A phenylalanine on one of the target's helices is the landmark of this site, its ring surrounded by side chains from two binder helices. The target is an ATP-hydrolyzing DNA topoisomerase, possibly a single domain of it, and the binder is a 68-residue miniprotein.

Target sequence: MDEDERQMRQQLMLHEALVQAMDRRDEVFKVIEDSQDMDEAIRRVGQLLGLGELGSRAVLELQAKAFTRDRRQAIASFAEELRSRLPDGR

Starting binder: SPEAIRRTIERAERVYDREVAKGGLSKETQRKLSMLFVYIILYRAGEPTLYTPEELAEKAERIIAELQ

All structures and binding effects described here are computed predictions, not measurements.

That phenylalanine is target F78, initially met by binder Y16, Q30, L33 and S34. The binder's second helix supplies most of the interface, flanked by its first helix and by the loop before its third. Each variant makes swaps in the template, the best binder so far.

## Variant 1

R44->A, in helix 2, is predicted to bind worse and is dropped. The arginine lies against target E61 and hydrogen-bonds to Q63. Alanine probably cannot replace that reach or polarity, though the variant has no reliable placement to confirm this.

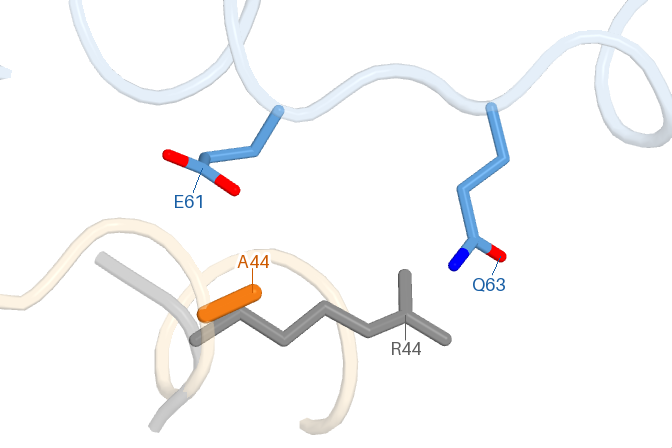
R44->A beside target E61 and Q63, with the old side chain gray, the new one orange and target residues blue. Each close-up shows one of several predicted models, with close polar atoms joined by dashes; the text follows the consensus of the predictions, so the two can differ.

## Variant 2

Q30->M, in helix 2, is predicted to bind better and becomes the template. Both side chains rest on target F78, but flexible, nonpolar methionine plausibly suits an aromatic ring better than an amide does.

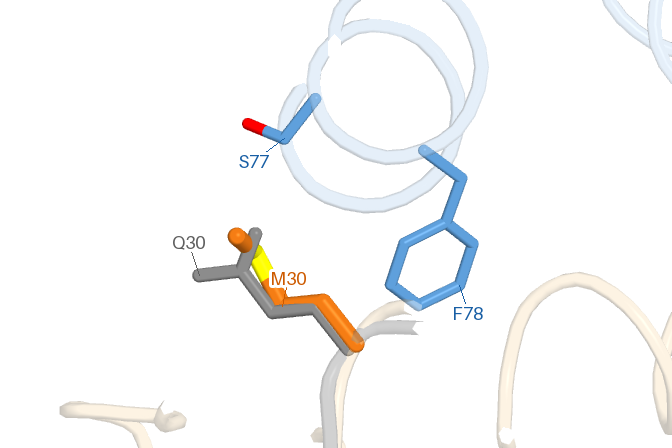
Q30->M beside target S77 and F78.

## Variant 3

S34->L with V38->L comes out behind in the prediction, so the template stands. On helix 2, S34 meets target F78, while V38 meets target Q11, L14 and H15. The larger leucines may crowd this face, but their placement is uncertain and neither is tested alone.

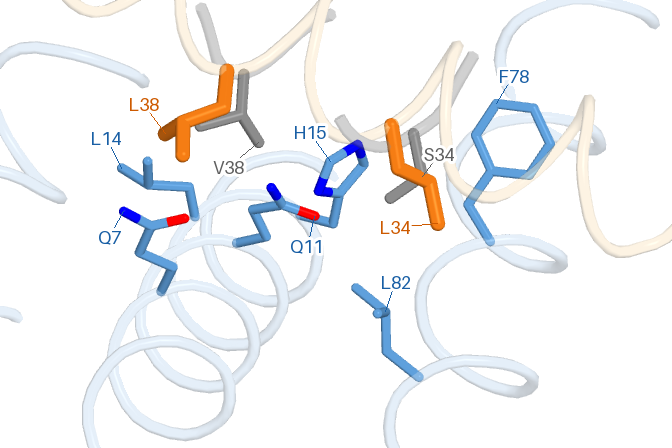
S34->L and V38->L among target Q11, L14, H15 and F78.

## Variant 4

R44->K, E47->N and K59->M are predicted to impair binding greatly and are discarded. Binder E47, in the loop, only grazes target R57, as helix 3's K59 does target Q7. Suspicion therefore falls on R44, whose bond to target Q63 the shorter lysine may not reproduce, although no dependable complex emerges.

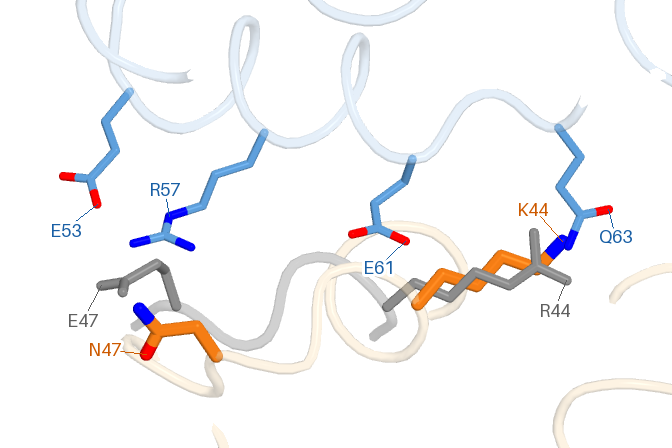
R44->K and E47->N near target E53, R57, E61 and Q63.

## Variant 5

With R31->K, Y39->R and R44->Q, all in helix 2, the design is predicted to bind far worse and is set aside. Lysine retains a positive charge where R31 approaches target R85. The other swaps remove hydrogen-bond partners of target Q7 and Q63, a possible cost that the unresolved binding geometry cannot confirm.

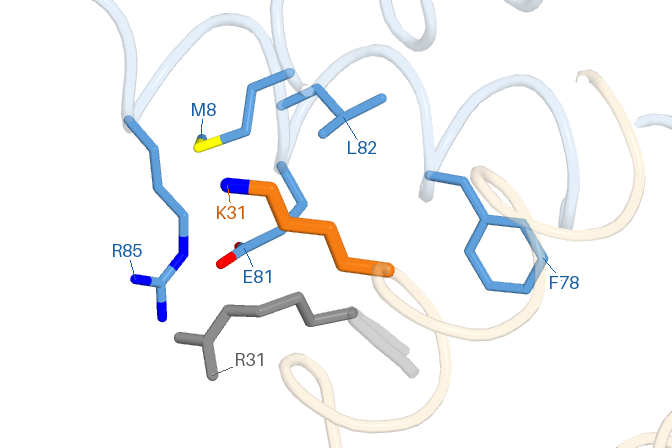
R31->K near target E81, L82 and R85, with the variant laid onto the template's pose.

## Variant 6

K27->R plus M35->S is predicted to impair binding, and neither is kept. Both lie on helix 2, with K27 just brushing target E81 and M35 skimming target Q7 and Q11. Such marginal contacts do not explain the result, and the variant's position is uncertain.

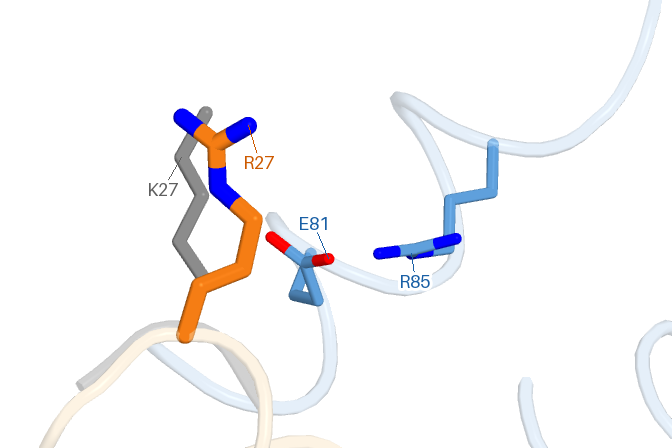
K27->R near target E81 and R85, overlaid on the template's pose.

## Variant 7

L42->I and Y51->N come out far ahead in the prediction and enter the template. In helix 2, leucine's packing against target L14 and L54 gives way to light contact with Q10 and L14. In the loop, N51 loses tyrosine's hydrogen bond to target Q7. These losses hardly explain a gain, but binder L25 now reaches target F78, suggesting a better fit elsewhere.

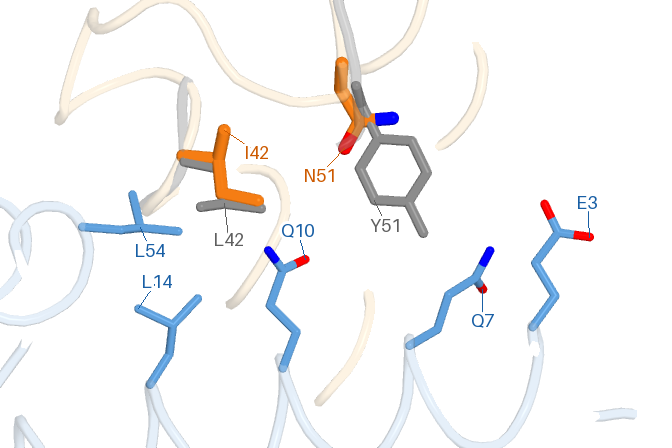
L42->I and Y51->N with target Q7, Q10, L14 and L54.

## Variant 8

The variant carrying D17->Q, K27->N and M30->V is predicted to bind far worse, leaving the template unchanged. Helix 1's D17 forms salt bridges with target K65 and R71, whereas neutral Q17 hydrogen-bonds to target Q63. The binder shifts: N27 meets target A74, V30 meets target R71 and A74, and positions 16, 25 and 30 all leave target F78. Lost charge pairing and lost ring coverage may both contribute.

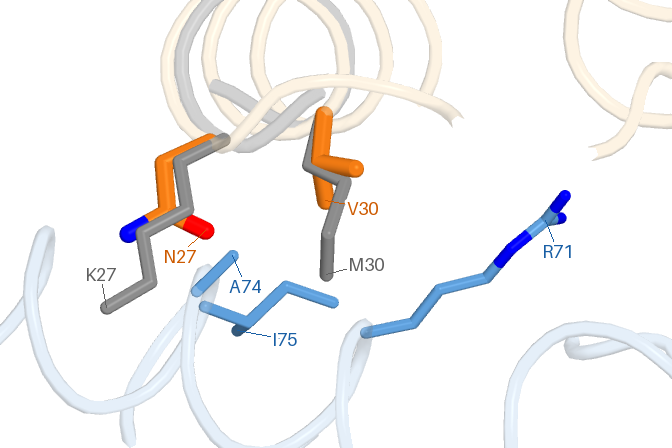
M30->V and K27->N near target R71, A74 and I75, with the old binder laid onto the new pose.

## Variant 9

Y16->F, F37->L and E47->N come out far behind in the prediction and are dropped. In the template, Y16 touches target F78, and helix 2's F37 nestles against target H15, L18 and I75. E47 now pairs with target R57, despite sitting near the like-charged E53. Losing the ring at 37 or that salt bridge could hurt, but the new contacts cannot be trusted.

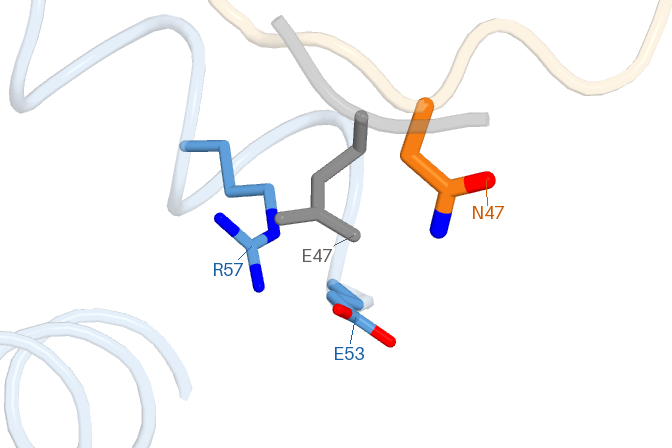
E47->N beside target E53 and R57.

## Variant 10

M30->Q, F37->Q and E47->I are predicted to impair binding severely, so the template stays. Polar amides replace the nonpolar groups covering target F78 and the L18 and I75 patch, while isoleucine cannot pair with target R57. The first swap reverses an earlier gain, but the effects cannot be separated, and no convincing arrangement is found.

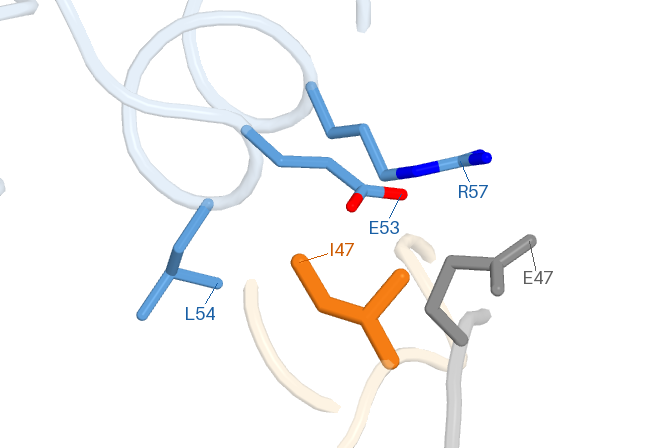
E47->I beside target E53, L54 and R57.

## Variant 11

F37->L with N51->D is predicted to bind far worse and is not retained. Leucine keeps target I75 but loses H15 and L18, and binder L25 leaves target F78. D51 gains a hydrogen bond to target Q7, and binder I42 and L50 add packing, without compensating. The likeliest reading is that leucine underfills the ring's space, though D51 may share the blame.

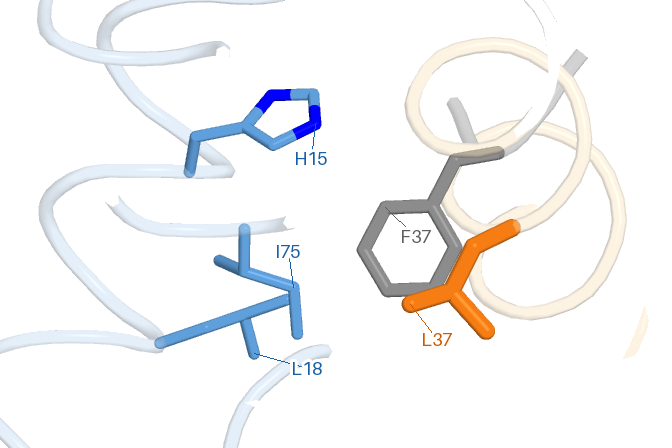
F37->L against target H15, L18 and I75.

## Variant 12

Together, S34->H, F37->T and E47->W come out far behind in the prediction and are discarded. Histidine adds bulk where serine meets target F78, threonine removes the ring at 37, and tryptophan gives up the salt bridge to target R57. Any of these could matter, since the variant cannot be placed with confidence.

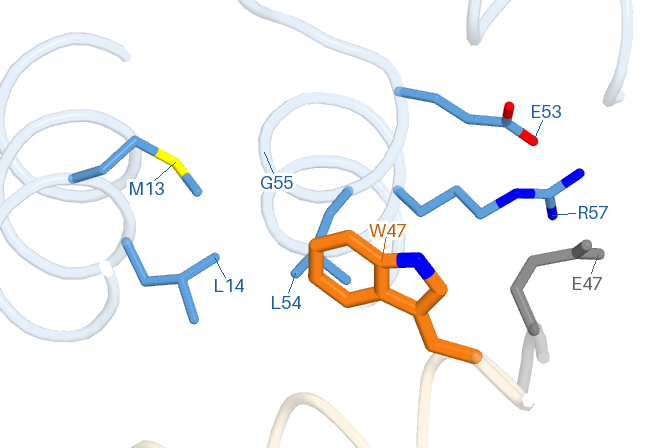
E47->W near target L14, E53, L54 and R57, superposed on the template's pose.

## Variant 13

V38->S and L50->E are predicted to improve binding greatly, and both join the template. S38 keeps target Q11 but releases L14, which binder I42 now packs against. In the loop, L50 has no consistent partner, whereas E50 forms a salt bridge with target R6. That charge pair is an attractive explanation, although neither swap is isolated.

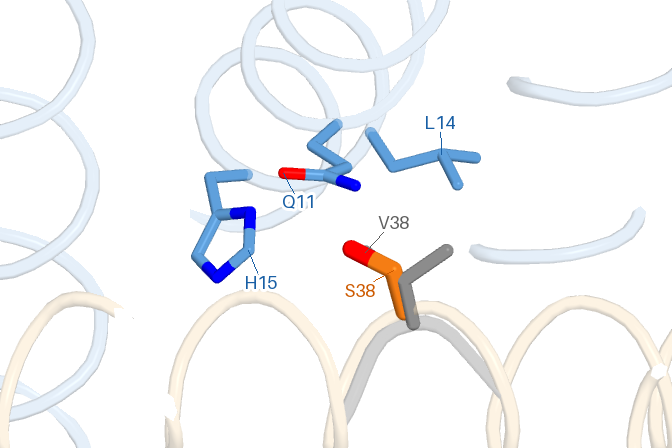
V38->S beside target Q11, L14 and H15.

## Variant 14

M35->A leaves predicted binding about the same, and the template keeps methionine. Either residue only grazes target Q11, suggesting that this helix 2 side chain contributes little.

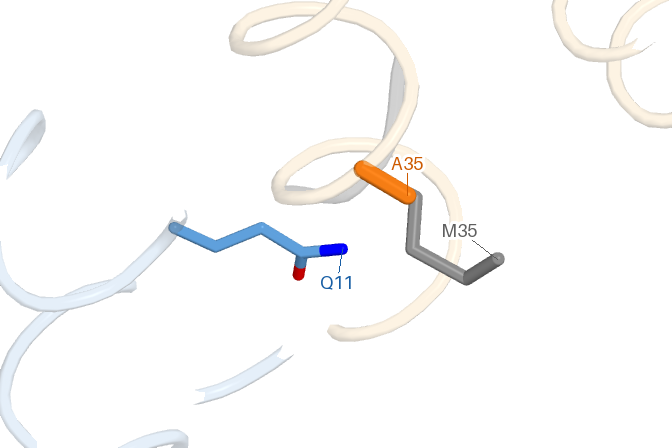
M35->A beside target Q11.

## Variant 15

E13->D, S34->A and E47->I come out ahead in the prediction and are carried forward. Helix 1's D13 keeps the salt bridge to target K65 but loses a hydrogen bond to Q63. A34 preserves packing on target F78 and L82. I47 gives up pairing with target R57 but lies against E53, L54 and R57, while binder N51 gains a hydrogen bond to target Q7.

Relieving repulsion from target E53 and covering L54 may outweigh the lost bonds. Variant 10 also contains I47, so its loss more likely stems from its other swaps.

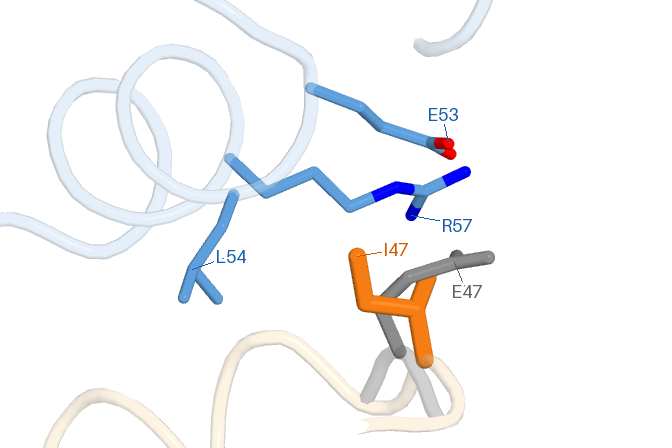
E47->I among target E53, L54 and R57.

## Variant 16

With R31->V, I47->F and E50->W, the design is predicted to bind worse, and the template holds. V31 still touches target R85, without the like charge, and F47 keeps isoleucine's partners. W50, however, merely brushes target Q10, giving up glutamate's bonds to R6 and Q7. That is the most evident cost, though binder T49 and N51 also lose contacts.

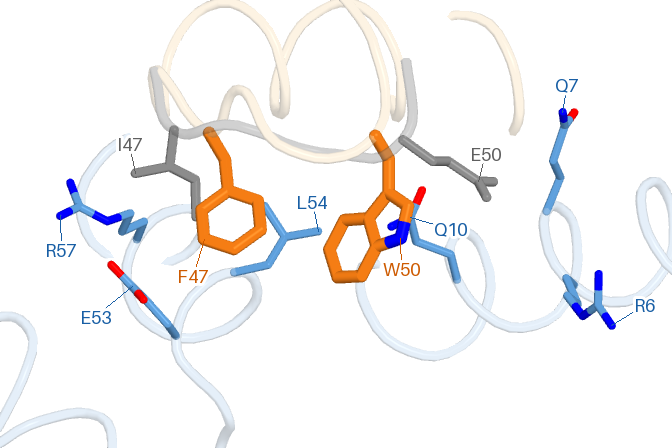
I47->F and E50->W with target R6, Q7, Q10, E53, L54 and R57.

## Variant 17

D13->Q, A34->S and A45->Q are predicted to impair binding sharply and are dropped. Q13 loses the salt bridge to target K65, and position 34 moves from target F78 and L82 to Q11. Late in helix 2, Q45 gains hydrogen bonds to target R57 and E61, but the binder shifts and its Y16 leaves target F78. The new bonds apparently do not repay the disturbance.

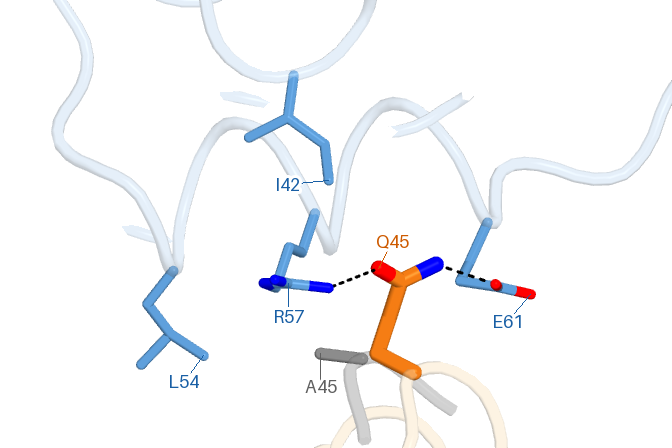
A45->Q near the target's I42, L54, R57 and E61.

## What the target wants

The best design is variant 15, predicted to bind far better than the start. It carries E13->D, Q30->M, S34->A, V38->S, L42->I, E47->I, L50->E and Y51->N.

Final binder: SPEAIRRTIERADRVYDREVAKGGLSKETMRKLAMLFSYIIIYRAGIPTENTPEELAEKAERIIAELQ

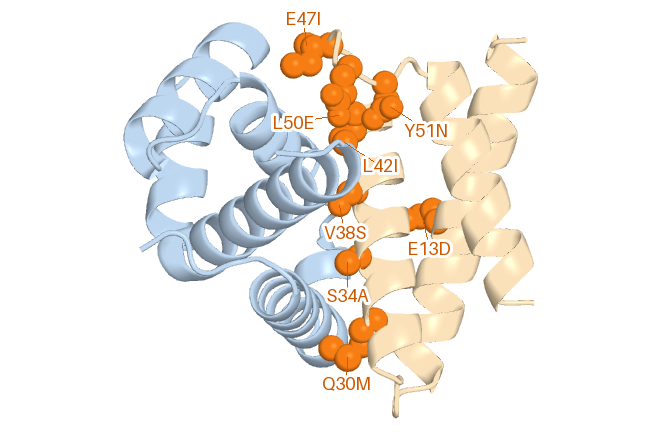
The final complex, with the target pale blue, the binder pale orange and side chains changed from the start as orange spheres.

The predictions favor a largely nonpolar collar around target F78, built from binder Y16, V20, L25, M30, L33 and A34. Of the retained swaps, only methionine at 30 shows its benefit in isolation. Further along helix 2, they favor aromatic F37 against target H15, L18 and I75, small residues at 34 and 38, and R44 beside target E61 and Q63.

Around this core, they favor acidic binder residues facing basic target ones: 13 and 17 toward K65, 17 also toward R71, and 50 toward R6. At binder position 47, where the target mixes opposite charges with L54, isoleucine appears to suit.

The predictions argue against replacing binder F37 or R44, neutralizing those acids, or adding bulk at 34, 38 or 45. Except for R44, these cautions rest on combined swaps, so they remain inferences about each position.